Side-chain replacements in a minibinder against a Clostridium DUF2977 protein

The target was a DUF2977 domain-containing protein from Clostridium.

Target sequence: MEEFKYKIYIKTDKNNCIIGVESDLTLEDTSGYIQIDEGIGDKYSHAQGNYFPRDKPLRDSQGRCNYKYVNNEVVELTDEEKESLFPIPVQQPTEQQILNAKLLQDNANMQLELEEQKKLNAQILLQIAGGSTNA

Starting binder sequence: SEFAERVALVKRLKAEIGKKYREAKANGADPKILDAALEILKKIYYALKTGGVDEIDIEEAEAIIKALSQ

Predicted structure:
């Protein structure tokens, strides 16, 4: 297959924080997006998961943006900027929060079991759609 | 013309698969389905740039849209 450069587009909020990244592989209507880069390979074709470094993805573990787009550059937010733009409510842990943490653990285990069934269904669809043949 | 109609069909399929992909990823869809969608999008992307749209399997593209919608 010939190598074609994928164009990379970002979406920003009113404070120039980067809230989304897409490639032109998956994005047709670029209204509201800014082209910032182009390139070859999985970094660019799978931009949503691969464009930003794995150790500093688009959002941190609390869902706050890690990047802004200013002066035609992608720039990391400082901790002060993140605290100002995405303040985290200060709460003391309650019994409800402790119970919720346990429920999240139980839910994660149940989701792993459900993912096995979805994986099987996807394999059937891929076989119908012309996936690999074992003959 | 038949060629122009097929180009238009393939363009519509790319747009719909791309839209459904972005929606499905946002909703936490199975990574295997998402990877399959990206693979057919790459084939369509190449076909549209080279004019080889006759090589695109329309039934496969429609099956991917259906899978992304579930």
């Amino acid at each position: 297959m010939e190598e074609f450069k994928y164009k990379i587009y970002i979406k920003t909020d009113k404070n120039n924080c980067i809230i989304g990244v897409e490639s032109d592989l998956t994005l047709e209507d670029t209204s509201g997006y800014i082209q910032i880069d182009e390139g070859i390979g999985d970094k660019y074709s799978h931009a949503q998961g691969n464009y930003f470094p794995r150790d500093k993805p688009l959002r941190d573990s609390q869902g706050r943006c890690n990047y802004k787009y200013v002066n035609n550059e992608v720039v990391e937010l400082t901790d002060e900027e993140k605290e100002s733009l995405f303040p985290i409510p200060v709460q003391q842990p309650t019994e409800q929060q402790i119970l919720n943490a346990k429920l999240l653990q139980d839910n994660a285990n149940m989701q792993l079991e459900l993912e096995e069934q979805k994986k099987l269904n996807a394999q059937i669809l891929l076989q119908i759609a012309g996936g690999s043949t074992n003959a | 013309s038949e060629f122009a109609e097929r180009v238009a069909l393939v363009k519509r399929l790319k747009a719909e698969i791309g839209k459904k992909y972005r929606e499905a990823k946002a909703n936490g869809a199975d990574p295997k389905i998402l990877d399959a969608a990206l693979e057919i999008l790459k084939k369509i992307y190449y076909a549209l740039k080279t004019g080889g749209v006759d090589e695109i399997d329309i039934e496969e593209a429609e099956a991917i849209i259906k899978a992304l919608s579930q």

All structures and changes in binding described here were predicted by computation, and none was measured.

Trial 1. Gly18→Ser added a side chain in the binder's first helix, where glycine only grazed target Thr26. Predicted binding went down relative to the parent, meaning the best design so far, and the replacement was dropped. Ser18 met Thr26 and hydrogen-bonded to the backbone of target Leu25, while binder Tyr46 lost touch with target Met1. The helix may have lain too close to this target loop to fit a side chain comfortably, even one that formed a hydrogen bond.

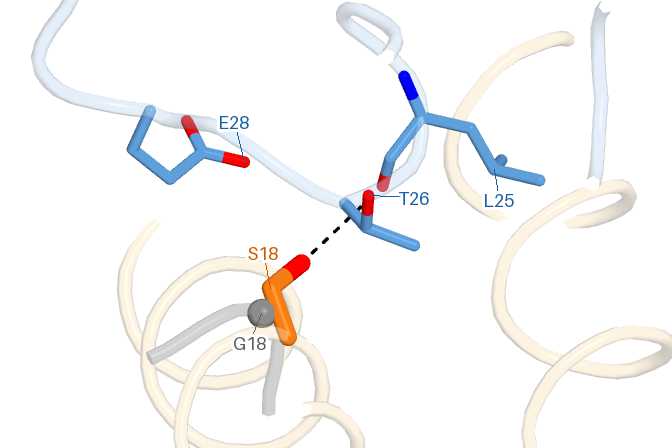
Gly18→Ser beside target Leu25, Thr26 and Glu28, with the old residue in gray, the new one in orange and target residues in blue. Dashes in these pictures mark polar contacts in a single prediction; the text goes by what most predictions agree on, which may be fewer bonds.

Trial 2. Tyr21→Phe removed the hydroxyl from a first-helix ring that rested against target Thr26. Predicted affinity showed no real departure from the parent, so tyrosine stayed. Phe21 made the same contact, suggesting that the ring did the work in this setting.

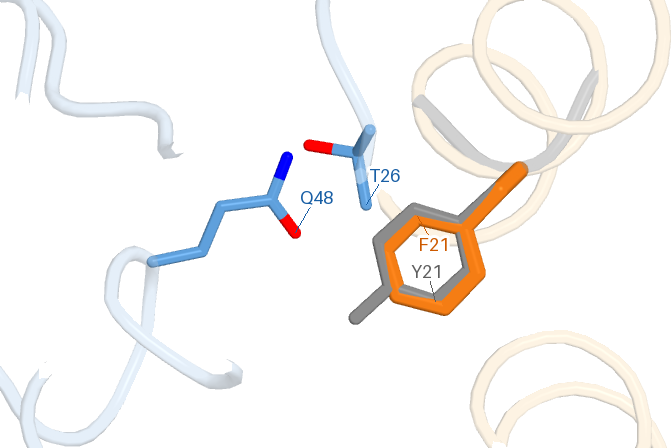
Tyr21→Phe with target Thr26 and Gln48.

Trial 3. Asp30→Gln removed a negative charge from a binder loop position that had no persistent contact with the target. The variant came out at parity in predicted affinity and was not kept. Gln30 found no steady partner either, which probably explained the indifference. Binder Tyr46 again lost its contact with target Met1, at no evident cost.

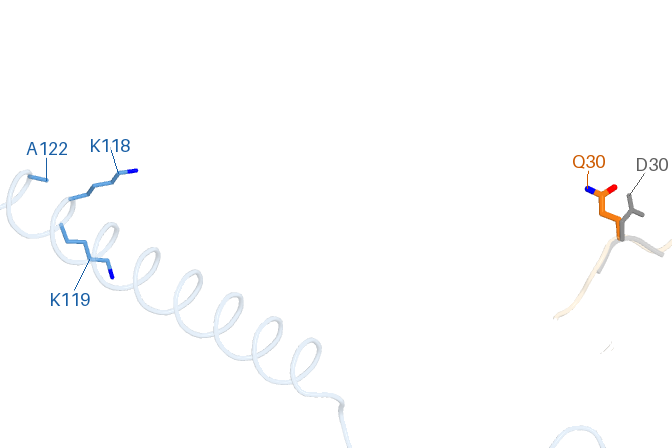
Asp30→Gln with target Lys118, Lys119 and Ala122.

Trial 4. Tyr46→Thr shortened a residue in the binder's second helix that lay against target Met1, Glu2 and Phe4. Afterward, the binder was predicted to hold the target about as tightly as the parent did, and the parent was retained. Thr46 merely brushed Phe4. The lost contacts with the target's N-terminus, often a mobile part of a protein, apparently contributed little.

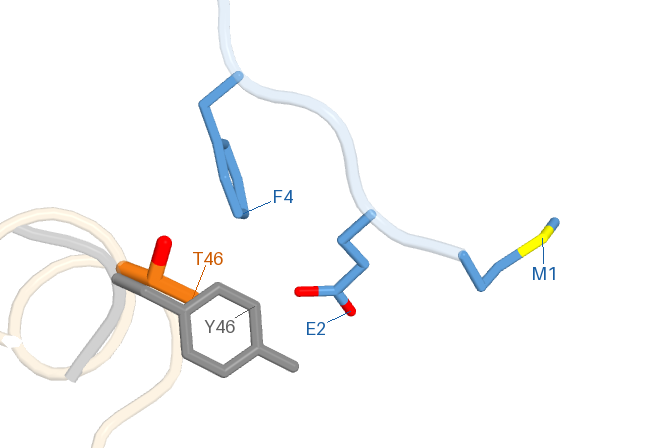
Tyr46→Thr with target Met1, Glu2 and Phe4.

Trial 5. Leu41→Gln put an amide in the binder's second helix, where leucine nestled against target Leu25 and Thr26. The variant underperformed the parent by a wide margin in predicted binding and was discarded. Its placement on the target was too uncertain to read contacts from. Burying a polar group against a leucine, without hydrogen-bond partners, was a plausible cost.

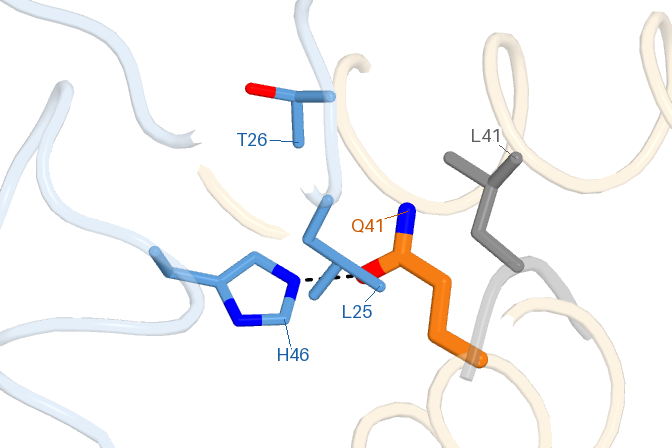
Leu41→Gln with target Leu25, Thr26 and His46.

Trial 6. Arg22→Lys kept the positive charge of a first-helix residue that touched target Glu22 and Thr26 and hydrogen-bonded to the Thr26 backbone. Predicted binding fell sharply, and arginine stayed. No reliable arrangement of the complex emerged. Charge alone was evidently insufficient, perhaps because lysine lacks the reach and the several hydrogen-bond donors of arginine's flat guanidinium group.

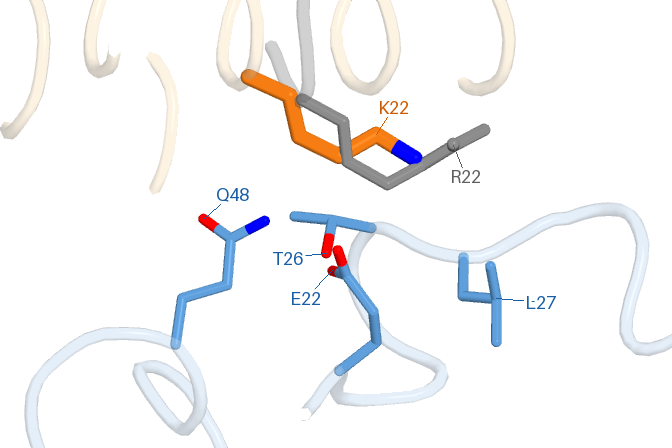
Arg22→Lys with target Glu22, Thr26, Leu27 and Gln48.

Trial 7. Arg22→Glu reversed the charge of the same binder residue, which lay against target Glu22 and bonded to the Thr26 backbone. Predicted affinity showed a steep decline from the parent, and the replacement was rejected. The binding geometry was again uncertain. Glutamate cannot ordinarily donate a hydrogen bond and might have repelled target Glu22, although the lysine result pointed to a need for arginine itself.

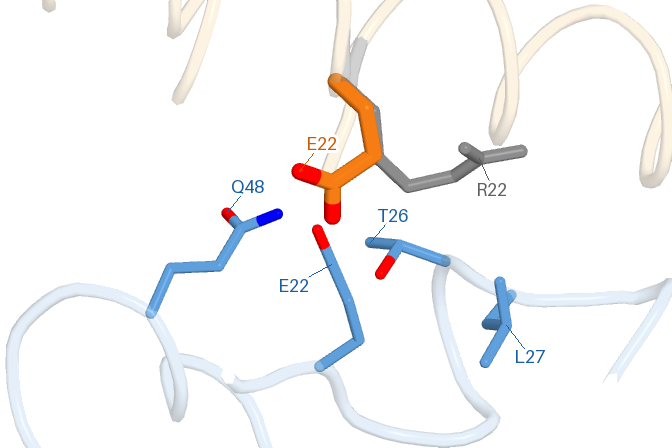
Arg22→Glu, overlaid on the parent's pose, with target Glu22, Thr26, Leu27 and Gln48.

Trial 8. Lys25→Tyr placed an aromatic ring in the binder's first helix, where lysine leaned on target Gln48. The variant gained predicted affinity and became the new parent. Tyr25 kept the Gln48 contact and added a hydrogen bond to the backbone of target Gly49. A rigid ring with a polar tip probably suited this small target helix better than a flexible, charged chain did.

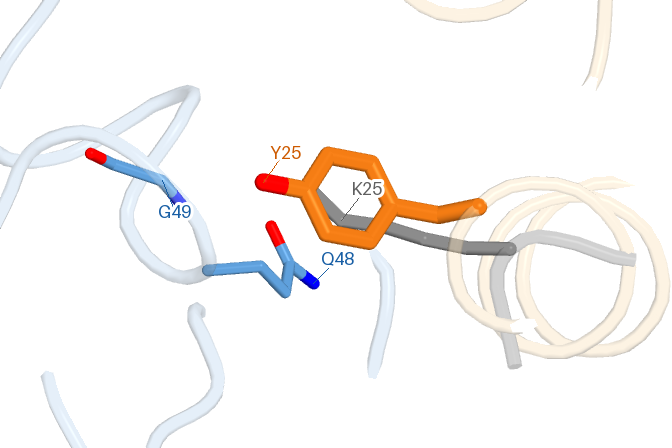
Lys25→Tyr with target Gln48 and Gly49.

Trial 9. Leu41→Arg introduced a long, charged side chain at a binder position that, in the new parent, touched target Leu25. With it, the binder was predicted to hold on far more loosely, and leucine stayed. The complex could not be modelled with confidence. Both bulk and charge were likely liabilities against this nonpolar partner.

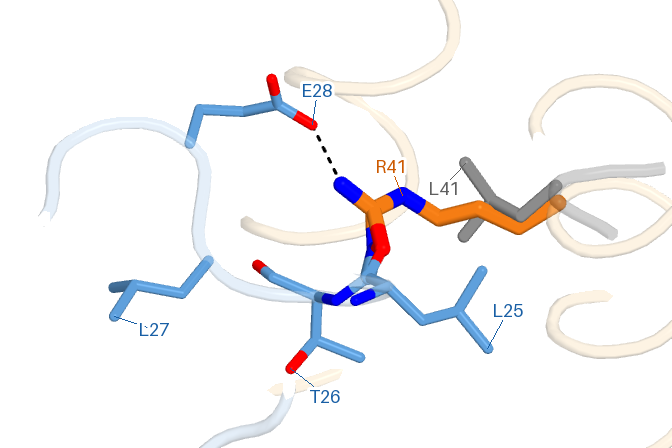
Leu41→Arg with target Leu25, Thr26, Leu27 and Glu28.

Trial 10. Lys14→Phe replaced a first-helix lysine that hydrogen-bonded to the backbones of target Asp24 and Leu25 and formed a salt bridge with target Glu28. The variant ranked far below the parent in predicted binding and was set aside. It had no dependable docked position. Phenylalanine can supply neither those bonds nor the charge, so a polar anchor had probably been lost.

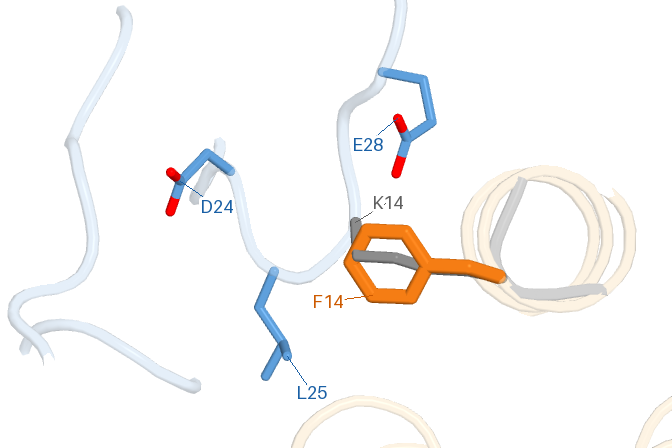
Lys14→Phe, overlaid on the parent's pose, with target Asp24, Leu25 and Glu28.

Trial 11. Tyr21→Lys exchanged the binder ring resting on target Thr26 for a flexible, charged chain. Predicted binding dropped far below the parent's, and the replacement was not kept. Where the variant sat on the target remained unclear. Since phenylalanine had been tolerated, the likely causes were loss of the broad ring surface and the arrival of a charge.

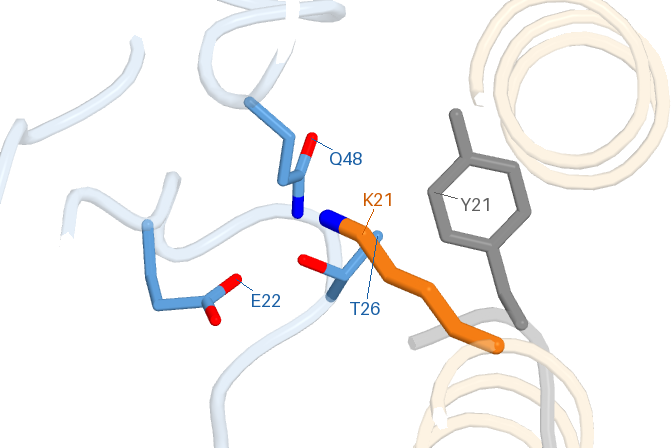
Tyr21→Lys, overlaid on the parent's pose, with target Glu22, Thr26 and Gln48.

Trial 12. Tyr46→Met offered a flexible, nonpolar side chain where the binder's tyrosine touched target Met1 and Phe4. Predicted affinity did not depart appreciably from that of the parent, which was retained. Met46 contacted only Phe4. Together with the threonine result, this suggested a permissive position at the edge of the interface.

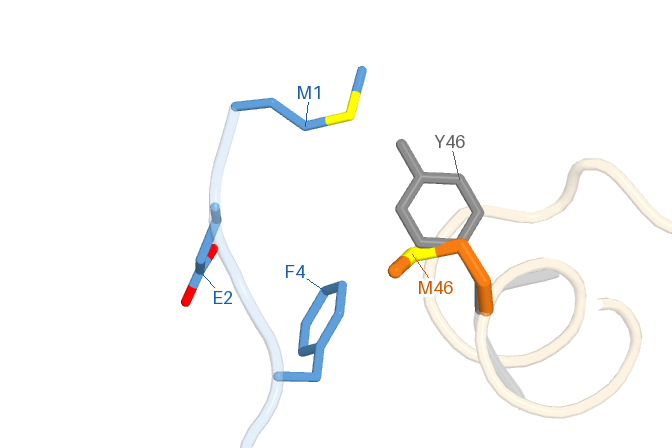
Tyr46→Met with target Met1, Glu2 and Phe4.

Trial 13. Tyr45→Met replaced a second-helix residue that lay against target Tyr6, Asp24 and Leu25 and hydrogen-bonded to Asp24 and the backbone of target Lys5. The variant reached parity in predicted affinity and was not adopted. Met45 made neither hydrogen bond but touched target Phe4, Tyr6 and Leu25, while binder Thr50 lost contact with Phe4. Nonpolar packing may have compensated, or the bonds may have been worth little, since polar groups must give up water to form them.

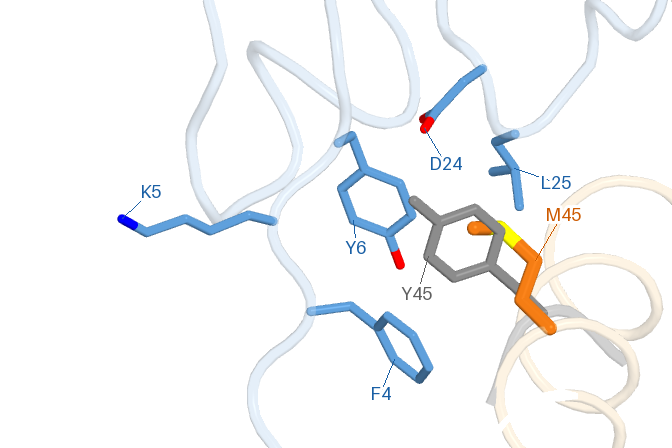
Tyr45→Met with target Phe4, Lys5, Tyr6, Asp24 and Leu25.

Trial 14. Leu41→Phe enlarged the binder side chain facing target Leu25 while keeping it nonpolar. The resulting binder was predicted to grip the target much more loosely than the parent and was discarded. No trustworthy model of the complex was obtained. Hydrophobicity alone did not suffice, and the rigid ring was probably too large for the space.

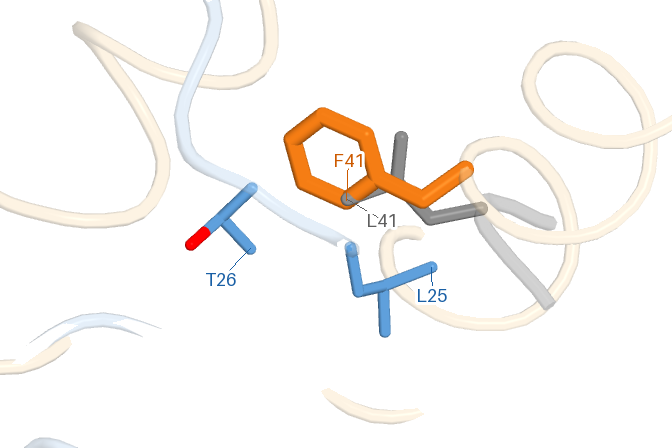
Leu41→Phe with target Leu25 and Thr26.

Trial 15. Thr50→Met lengthened a second-helix side chain that touched target Phe4. The variant matched the parent in predicted binding, so threonine stayed. Met50 also touched Phe4 and reached nothing new, so its extra nonpolar surface apparently went unused.

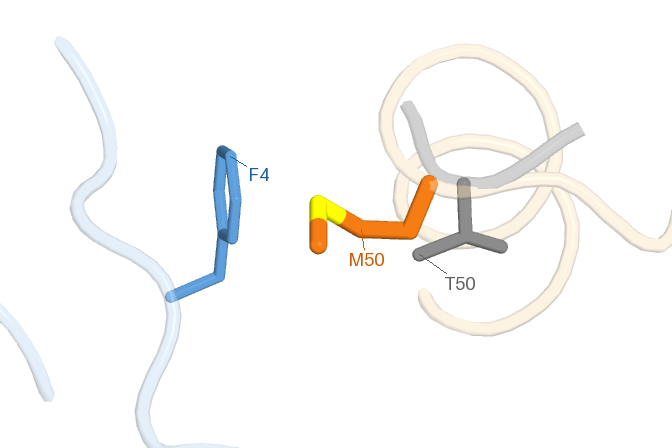
Thr50→Met with target Phe4.

Trial 16. Tyr21→Phe again removed the hydroxyl from the binder ring on target Thr26, this time in a parent carrying Tyr25. Predicted binding went up, and the variant became the new parent. Phe21 now touched target His46 as well as Thr26, and binder Tyr25 also gained a His46 contact. The two rings, one helical turn apart, may have settled around the histidine more easily without the hydroxyl. The same replacement had been neutral beside Lys25, so its value seemed to depend on its neighbor.

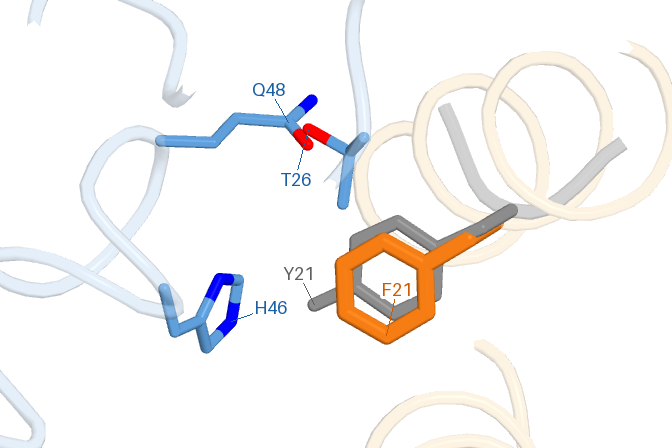
Tyr21→Phe with target Thr26, His46 and Gln48.

Trial 17. Gly18→Ala added a methyl group where the binder's glycine scarcely reached target Thr26. Predicted affinity showed a large decline from the parent, and glycine stayed. Ala18 sat against Thr26, a contact that did not by itself explain the loss. Alanine usually stabilizes helices, so the setbacks with both alanine and serine suggested that any side chain here hindered a close approach to the target.

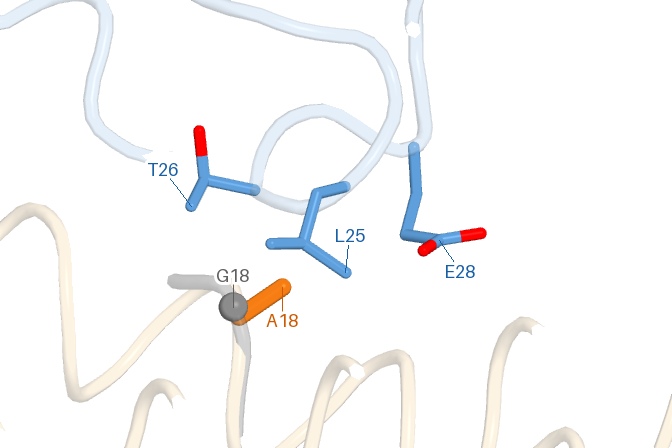
Gly18→Ala with target Leu25, Thr26 and Glu28.

Trial 18. Leu41→Ala trimmed the binder side chain lying against target Leu25 to a methyl group. The variant held parity in predicted affinity and was not carried forward. Ala41 still touched Leu25. Set beside glutamine, arginine and phenylalanine, this implied a confined, nonpolar site that tolerated being underfilled much better than it tolerated polarity or added bulk.

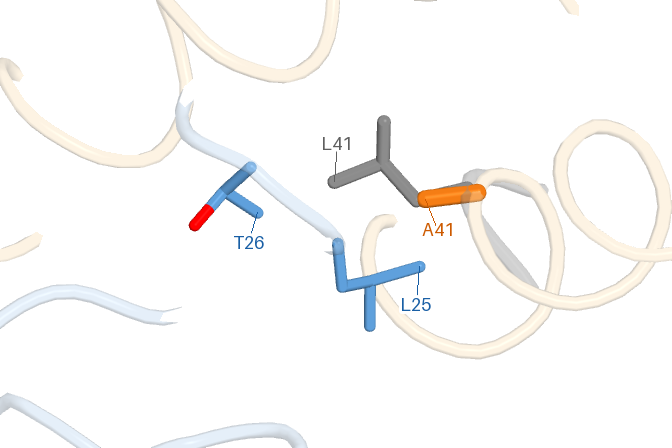
Leu41→Ala with target Leu25 and Thr26.

Trial 19. Phe21→Trp enlarged the binder ring that contacted target Thr26 and His46. After this replacement, the binder was expected to hold on about as tightly as the parent, and phenylalanine stayed. Trp21 kept both contacts and reached target Gln48, while binder Tyr46 lost target Met1. There appeared to be room for a larger ring, but no net benefit from it.

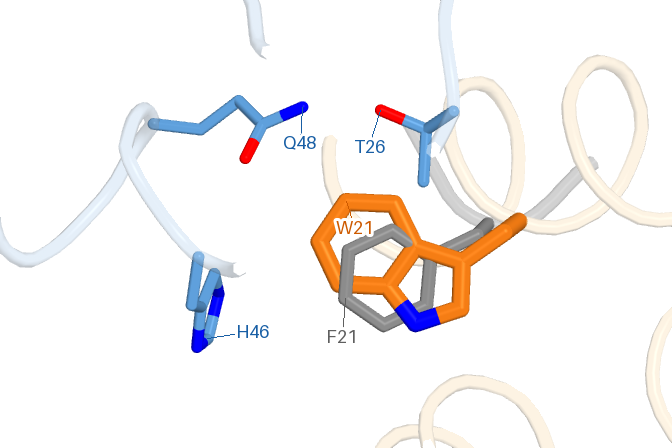
Phe21→Trp with target Thr26, His46 and Gln48.

The best design was the variant from trial 16, carrying Lys25→Tyr and Tyr21→Phe. Its predicted binding was far better than that of the starting design, and its interface was modelled with confidence.

Final binder sequence: SEFAERVALVKRLKAEIGKKFREAYANGADPKILDAALEILKKIYYALKTGGVDEIDIEEAEAIIKALSQ

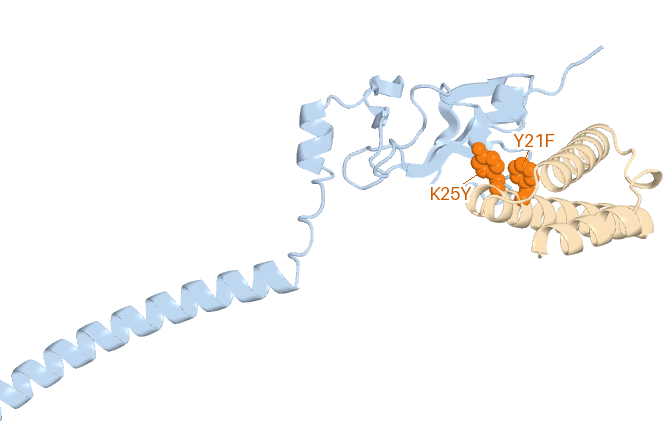
The whole final complex, with the target in pale blue, the binder in pale orange and the side chains that differ from the start as orange spheres.

The predictions favored a binder that fitted closely around the target loop from Asp24 to Glu28. Binder Lys14 and Arg22 appeared to anchor it, hydrogen-bonding to the loop's backbone, with Lys14 also pairing with target Glu28. A ring at position 14 was strongly disfavored, as were lysine and glutamate at position 22. Between these anchors, position 18 did best as glycine. Binder position 41, facing target Leu25, called for a compact nonpolar side chain such as leucine or alanine, rather than a polar, charged or aromatic one.

The predicted gains came from aromatic residues at binder positions 21 and 25, which together covered target Thr26, His46, Gln48 and Gly49. Tyrosine at 25 paired well with phenylalanine or tryptophan at 21, whereas lysine at 21 was one to avoid. Binder positions 45, 46 and 50, facing the target's N-terminal region, accepted the replacements tried without improving, as did loop position 30. Overall, the predictions favored preserving the two basic anchors, leaving the tight sites uncrowded and presenting a pair of rings to target His46.